# Mutating a minibinder against a CENP-V/GFA domain-containing protein

The target is a CENP-V/GFA domain-containing protein from Alphaproteobacteria.

Target sequence: MTNTYSGQCACKAVRITAKGDPVAELHCQCTHCQLRSGTGHSSFIVFAGEDAVTTSGEVRSWSVIADSGNEKHHTFCPRCGTPIHVTSPANPGITAISAVLLDKADRFAPTFVAYASRGLPWDTLDPTLTRFDKAAAG

Starting binder sequence: SKFSVAELPVILWTLFDMPDDDYDFEETLEMAREFYEEMSEEDKKIFLPFLKKYEEQYEKKKAS

A model of the two together, with the target as the first chain:
Amino acid sequence: MTNTYSGQCACKAVRITAKGDPVAELHCQCTHCQLRSGTGHSSFIVFAGEDAVTTSGEVRSWSVIADSGNEKHHTFCPRCGTPIHVTSPANPGITAISAVLLDKADRFAPTFVAYASRGLPWDTLDPTLTRFDKAAAG
Amino acid sequence: SKFSVAELPVILWTLFDMPDDDYDFEETLEMAREFYEEMSEEDKKIFLPFLKKYEEQYEKKKAS
């Protein structure tokens, strides 16, 4: 039995489908994840497999080099700006989809929070999630 | 264990390859080592090769 996920950006020009079980579901509170979402975190549902995720419609990407030296690609709808997913050439076949895109976003069940020490006090997340803090700001 | 086997490499990917401009590679690596030490032996076997990948990247960055 193979689960299927589908969703779209705000203007519906970009559609995304994913098949299989997600390999992770998480919140990230790093600064880029705050800026790309426009709130205190981003939420991701992650799939593995070269063919697991299909995106249709015109997309655009911007890239950054993480401090590890690995490149990460942020893909978004150029018409409405909706963030779609994050990928990395160093980890081919891993696609982190913005969880709110999916039609069944209410089924999203995160298990951990990355960079939890960077959270904003007005954006409270479930305190029972496992937290991966960065070093405290000095 | 709290996490599925499939989640373990994604945790590392999230910590090292999704971060922003105030990322500290050495501190993040130490956090990942502490997490590793608390894992079951089954999970350690799966996690260790991925952790070593980032340790090697750090050593290369430090040497350059």

However plausible they seem, all structures and binding effects here are computed predictions, not measurements.

## Candidate 1: Q57N

Problem. The reference, meaning the best binder so far, is initially the starting design. Its Q57, in helix 3, hydrogen-bonds to target N70. A colleague expects Q57N to bind more poorly. Do the predictions agree?

Solution. Yes, predicted binding is poorer. The complex cannot be modelled reliably, so the cause is uncertain, though the shorter amide may fit less well beside N70.

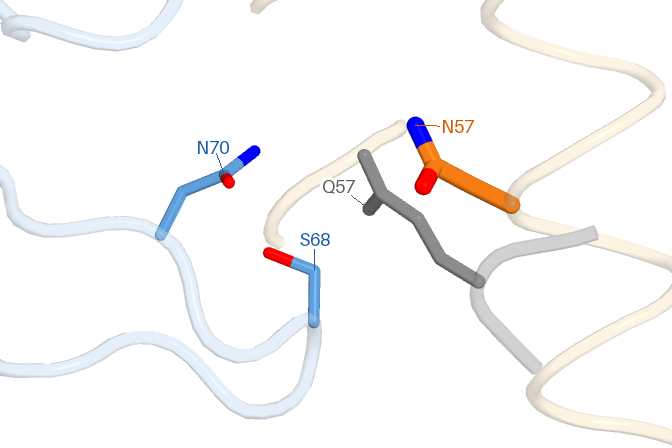
Q57N near target S68 and N70, with the old side chain gray, the new one orange and target residues blue. Dashes in these pictures mark polar contacts in a single prediction; the discussion ignores those that don't recur across predictions.

## Candidate 2: P9Q + V10I + T28V

Problem. In helix 1, P9 has no lasting target contact and V10 rests against target A24 and V46. In helix 2, T28 meets target K134. Is this candidate predicted to bind less well than the reference?

Solution. No, it is predicted to bind better and becomes the reference. I10 additionally reaches target I94, Q9 stays uninvolved and V28 only grazes K134. Fuller hydrophobic packing may help, but no mutation is tested alone.

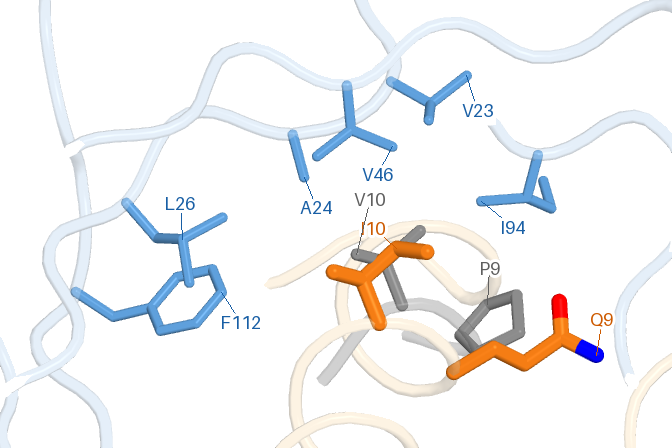
V10I and P9Q with target V23, A24, V46 and I94.

## Candidate 3: F50R

Problem. F50, in helix 3, brushes target N91. Could F50R cost the binder some of its predicted grip?

Solution. No, the modelled grip stays about the same, and the reference stands. R50 hydrogen-bonds to N91, perhaps gaining little because water competes for such bonds.

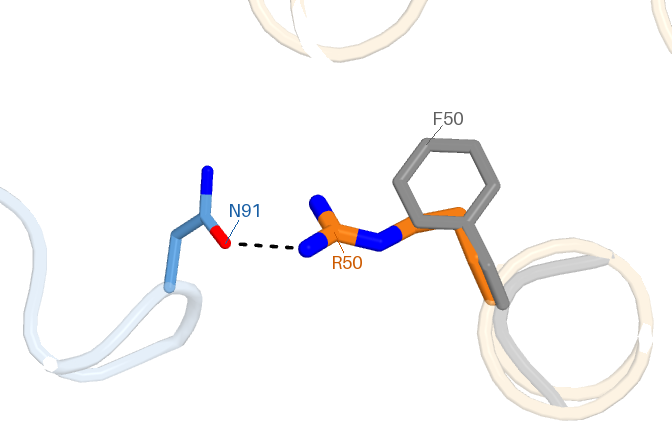
F50R beside target N91.

## Candidate 4: E34K

Problem. E34, in helix 2, makes no persistent target contact. Could you say whether the binder is predicted to attach better after E34K?

Solution. No, predicted attachment is about as before, so E34 stays. K34 also finds no partner, which probably explains why reversing the charge matters little.

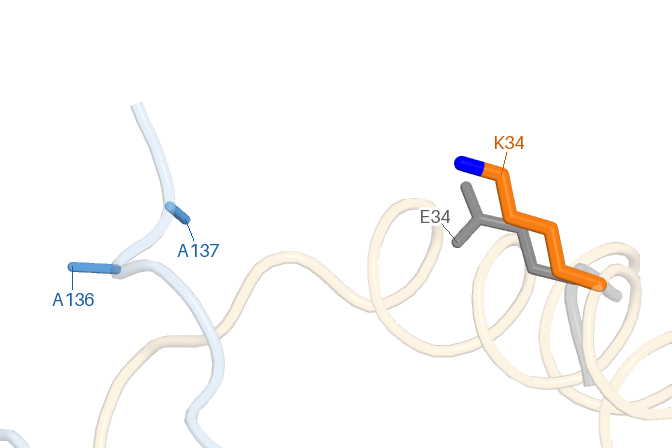
E34K with target A136 and A137.

## Candidate 5: D20E

Problem. D20, in the loop after helix 1, lightly contacts target D67. Is a colleague right to expect poorer predicted binding from D20E?

Solution. No, computed binding is comparable, and D20 stays. E20 lies against target H32 and hydrogen-bonds to its backbone. This flexible region may accommodate either acid.

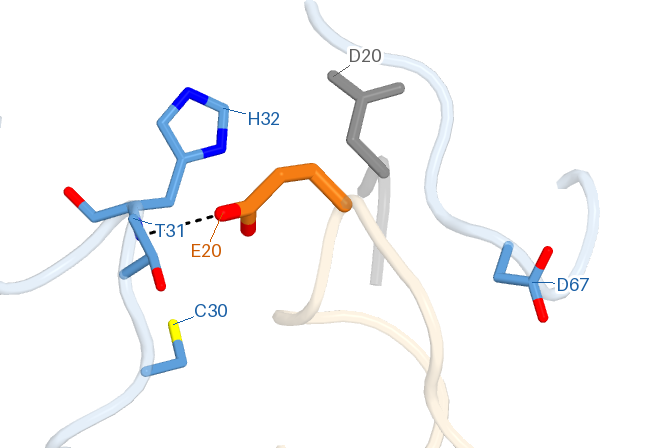
D20E among target C30, T31, H32 and D67.

## Candidate 6: E7Y + L15D + F16Y

Problem. In helix 1, E7 contacts target A24 and hydrogen-bonds to T111, L15 leans on target Y115 and bonds to it through the backbone, and F16 skims target A66 and S68. Does this candidate bind less well in the model?

Solution. Yes, predicted binding is far weaker, and no trustworthy arrangement emerges. Losing E7's hydrogen bond or placing an acid against Y115 could contribute, but the effects cannot be separated.

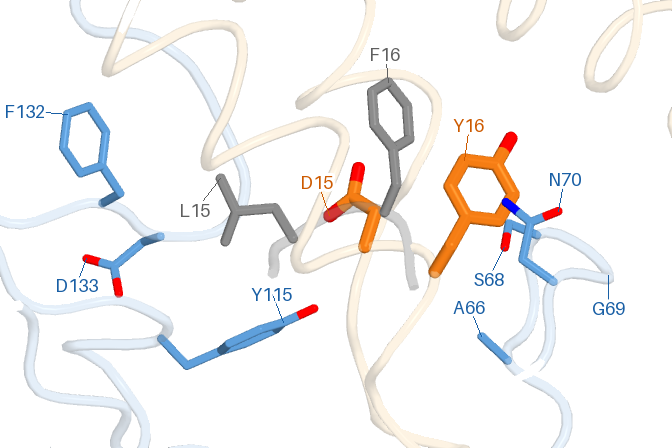
F16Y and L15D laid onto the reference's pose, with target A66, S68, Y115 and F132.

## Candidate 7: K2L + F3W + F16S

Problem. Near the binder's N-terminus, K2 hydrogen-bonds to target T130, and F3 nestles against target T111, F112, T130 and F132. F16 skims target A66 and S68. Could these mutations loosen the predicted grip?

Solution. Yes, the modelled grip loosens. W3 keeps the same partners and S16 remains marginal, while L2 cannot hydrogen-bond to T130. That loss is one possible cause.

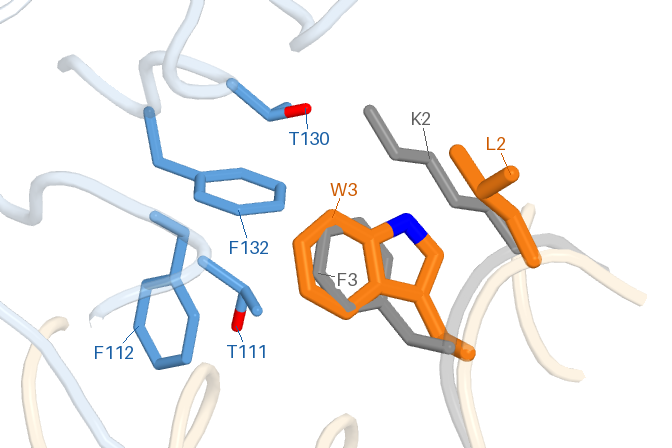
F3W and K2L with target T111, F112, T130 and F132.

## Candidate 8: M18S

Problem. M18, in the loop after helix 1, sits against target C30 and Y115. Would you say whether M18S is predicted to attach better?

Solution. Yes, predicted attachment improves, making this the reference. S18 retains Y115, while binder D20 now meets C30 and hydrogen-bonds to target T31, although binder D21 loses a salt bridge to target R118. The smaller residue probably lets the loop settle differently.

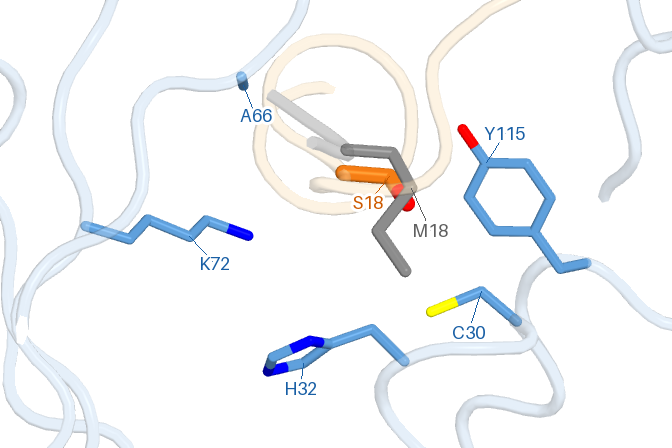
M18S near target C30, H32 and Y115.

## Candidate 9: F25M + F35W + F50M

Problem. In helix 2, F25 contacts target S68 and F35 grazes target F132. F50 now has no regular partner. A colleague suspects this candidate binds more poorly. Is that the prediction?

Solution. No, it is predicted to bind more strongly and becomes the reference. M25 touches both target D67 and S68, while W35 and M50 only brush target F132 and N91, respectively. Flexible methionine may fit the D67–S68 loop better, but the credit cannot be assigned.

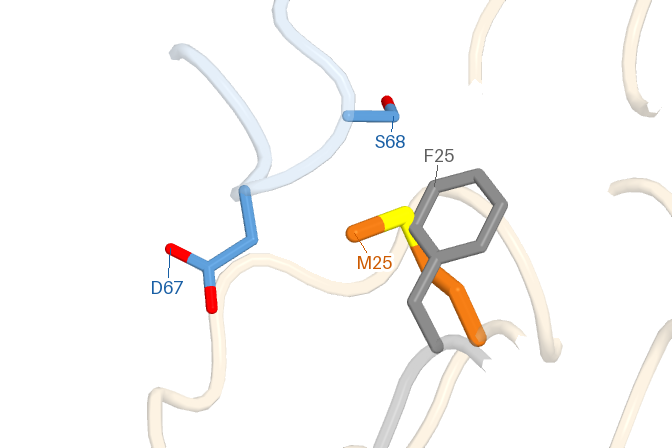
F25M beside target D67 and S68.

## Candidate 10: D22N

Problem. Loop residue D22 forms salt bridges with target R118 and K134. Is D22N expected to bind less well?

Solution. No, it is predicted to bind about as well, and D22 stays. Neutral N22 loses both bridges, but new hydrogen bonds from binder D20 and Y23 to the target backbone may compensate.

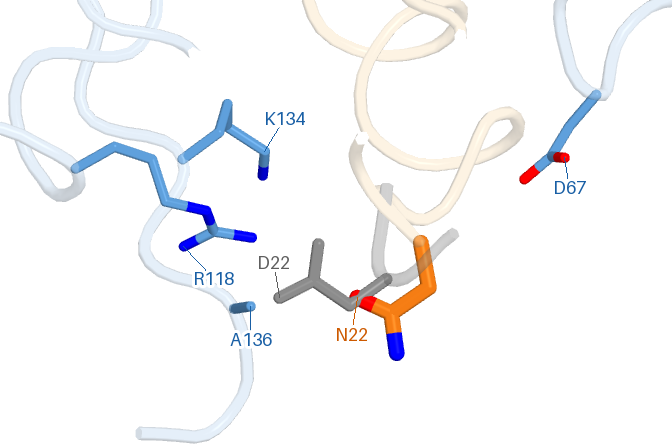
D22N with target D67, R118, K134 and A136.

## Candidate 11: F3S + L15D + E27D

Problem. F3 covers the target patch around F112 and F132, L15 contacts target A114, Y115 and F132, and E27, in helix 2, meets target A135. Could this combination cost some predicted grip?

Solution. Yes, the computed grip weakens. S3 and D15 keep only faint contacts, and D27 has no stable partner. Stripping nonpolar surface from the target's aromatic patch is a likely cause.

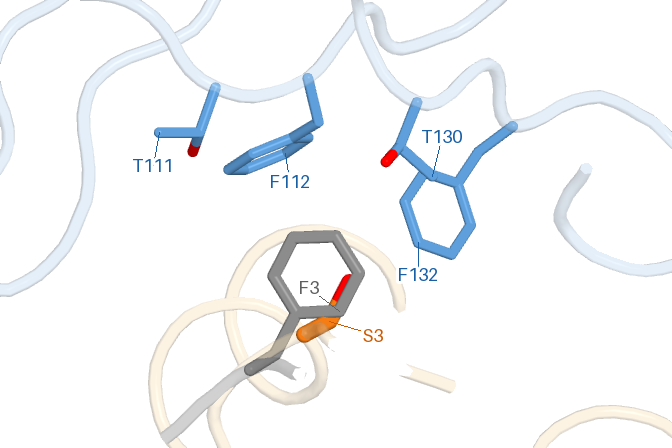
F3S with target T111, F112, T130 and F132.

## Candidate 12: I10W

Problem. I10 fits among target V23, A24, V46 and I94. Could you tell whether I10W improves predicted attachment?

Solution. No, predicted attachment is far worse, and the binder cannot be placed with confidence. A site that accepts valine and isoleucine is probably too tight for tryptophan.

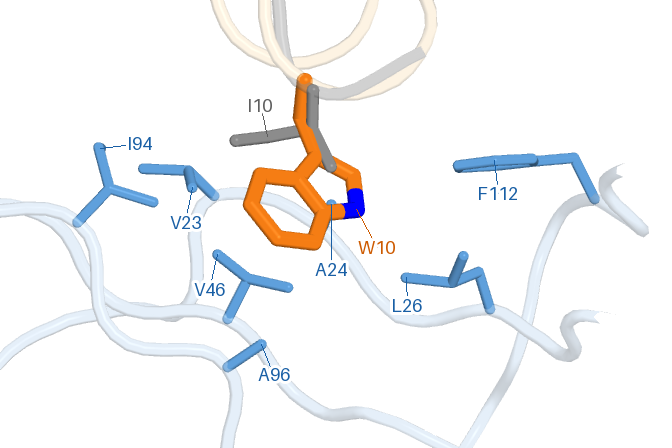
I10W amid target V23, A24, V46 and I94.

## Candidate 13: S4D + E7D + D20Q

Problem. S4, just before helix 1, grazes target V23, and E7 engages target A24 and T111. D20 contacts target C30 and forms a salt bridge with R118. Would the model support a colleague who expects poorer binding?

Solution. Yes, predicted binding is much poorer. D4 loses contact, D7 loses the T111 hydrogen bond, and Q20 swaps the salt bridge for a hydrogen bond. Aspartate may be too short at position 7, though it is not tested alone.

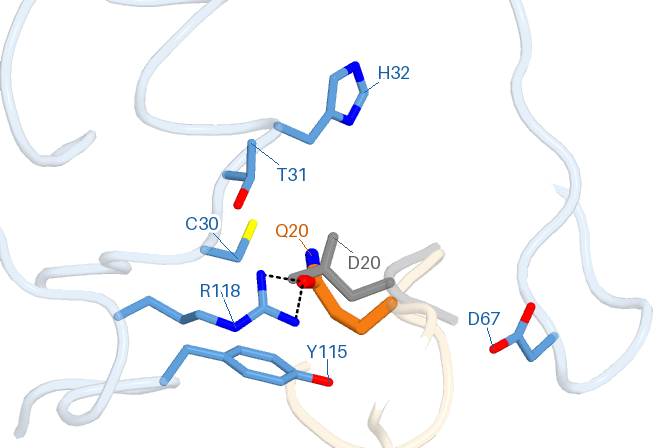
D20Q near target C30, T31 and R118.

## Candidate 14: M31W + K53R + Q57L

Problem. M31, in helix 2, rests on target F132. In helix 3, K53 hydrogen-bonds to target N91 and the A90 backbone, and Q57 to target N70. Is this candidate predicted to bind less well?

Solution. No, modelled binding is about equal, and the reference stands. R53 preserves both bonds, W31 only grazes target D133, and L57 loses the N70 bond. That bond thus seems dispensable here, so its loss may not explain Q57N.

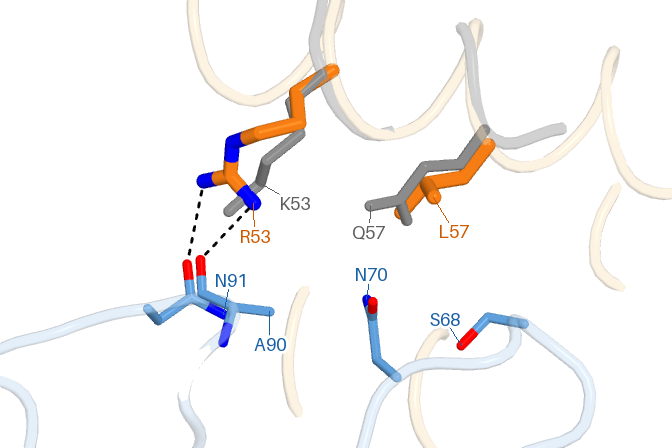
K53R and Q57L with target S68, N70, A90 and N91.

## Candidate 15: K2H + T14E + L15N

Problem. K2 bonds to target T130. In helix 1, T14 lightly touches target L26, C28, K72, A114 and Y115, while L15 contacts target A114, Y115 and F132. Might the predicted grip suffer?

Solution. Yes, the modelled grip loosens greatly. E14 gains a salt bridge to K72, but H2 loses T130, N15 makes only slight contact, and binder D17 loses its backbone bond to K72. Putting a charge into partly nonpolar surroundings may add to these losses.

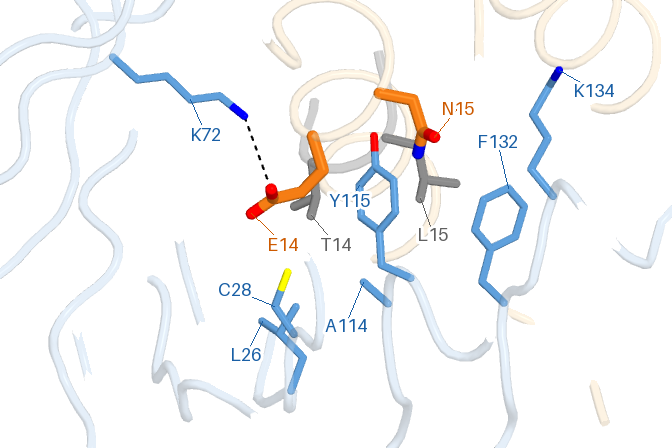
T14E and L15N with target L26, K72, Y115 and F132.

## Candidate 16: F3M + D17N + M31Y

Problem. F3 and M31 both contact target F132. Loop residue D17 hydrogen-bonds to target S68 and N70, and through its backbone to K72. Would you say the model favors this candidate's attachment?

Solution. No, it is predicted to attach less well. M3 keeps target F112 and F132 but loses T111 and T130, N17 loses the K72 bond, and Y31 leaves F132. These losses may add up.

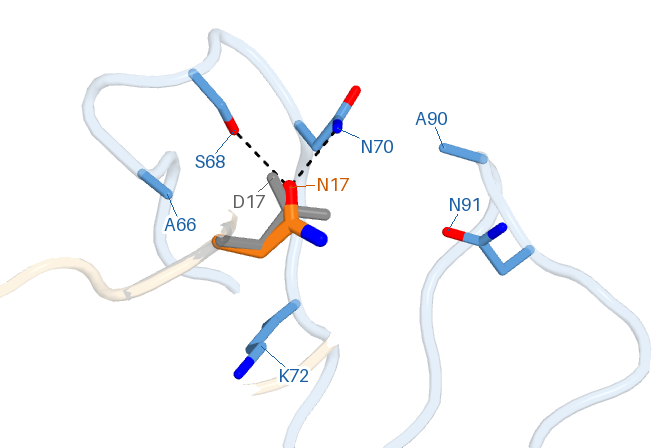
D17N with target S68, N70 and K72.

## Candidate 17: I11L + L15Q + M25I

Problem. I11, in helix 1, lies against target F112 and F132, L15 against target A114, Y115 and F132, and M25 against target D67 and S68. A colleague expects poorer binding. Does the model concur?

Solution. Yes, predicted binding falls. L11 adds target A114, but Q15 and I25 make only glancing contacts. Looser packing at those two positions could be responsible.

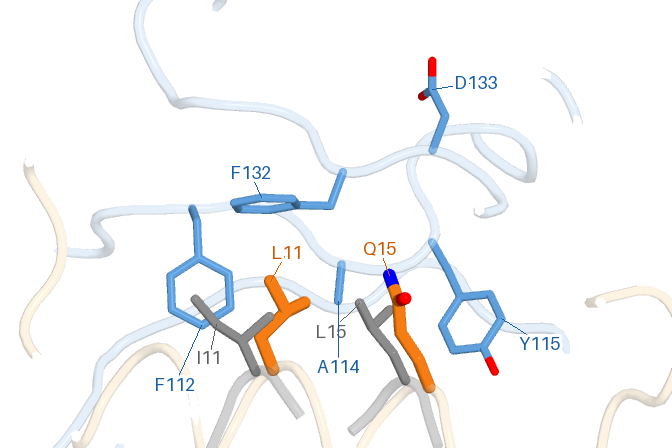
L15Q and I11L with target F112, A114, Y115 and F132.

## Candidate 18: L15K

Problem. L15 contacts target A114, Y115 and F132, with a backbone hydrogen bond to Y115. Is L15K predicted to bind less well?

Solution. No, it is predicted to bind better and becomes the reference. K15 keeps F132, binder T14 takes over A114 and the Y115 bond, and binder S18 gains a backbone bond to target D67. Lysine's long hydrocarbon stem may preserve packing that aspartate, asparagine and glutamine lose, although those appear only in combinations.

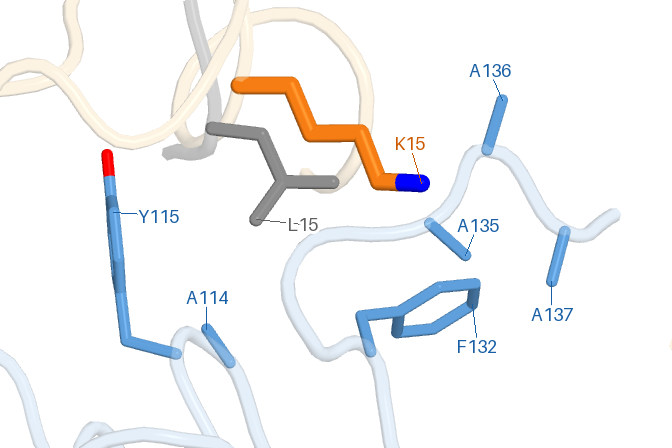
L15K with target A114, Y115 and F132.

## The resulting design

The best binder carries P9Q + V10I + K15 in place of L15, together with M18S + F25M + T28V + F35W + F50M. Its interface is modelled with confidence, and its predicted binding is far better than the starting design's.

Final sequence: SKFSVAELQIILWTKFDSPDDDYDMEEVLEMAREWYEEMSEEDKKIFLPMLKKYEEQYEKKKAS

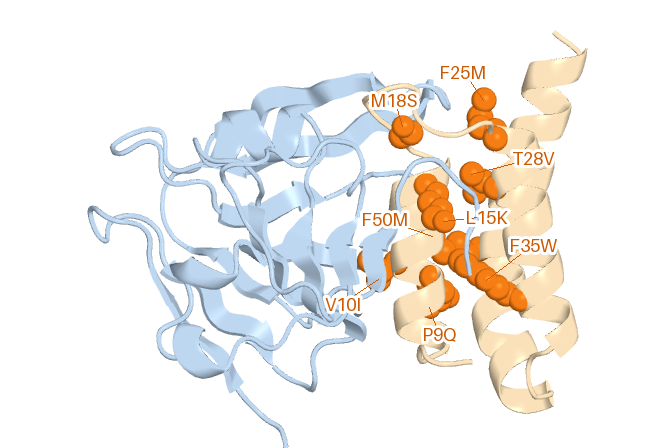
The final complex, with the target pale blue, the binder pale orange and side chains that differ from the start as orange spheres.

## What the predictions favor

The predictions favor nonpolar packing along the binder's N-terminus and helix 1. F3, I11 and the stem of K15 cover the target patch formed by F112 and F132. Position 10 suits a medium branched side chain against target V23, A24, V46 and I94. W13, never varied, lies against target K72, S88 and I94.

Polar contacts surround this core. Binder K2 bonds to target T130, E7 to T111, and D17 to S68, N70 and K72, and every candidate replacing one of them fares worse, always alongside other mutations. Lysine or arginine at position 53 serves target A90 and N91. Position 18 favors a small serine, and the acids at 20 and 22 pair with target R118, although D22's charge appears optional.

The predictions argue against tryptophan at position 10 and asparagine at 57 and, less conclusively, against glutamate at 14 and aspartate, asparagine or glutamine at 15. They do not favor a new hydrogen bond or salt bridge that comes at the expense of the surrounding fit.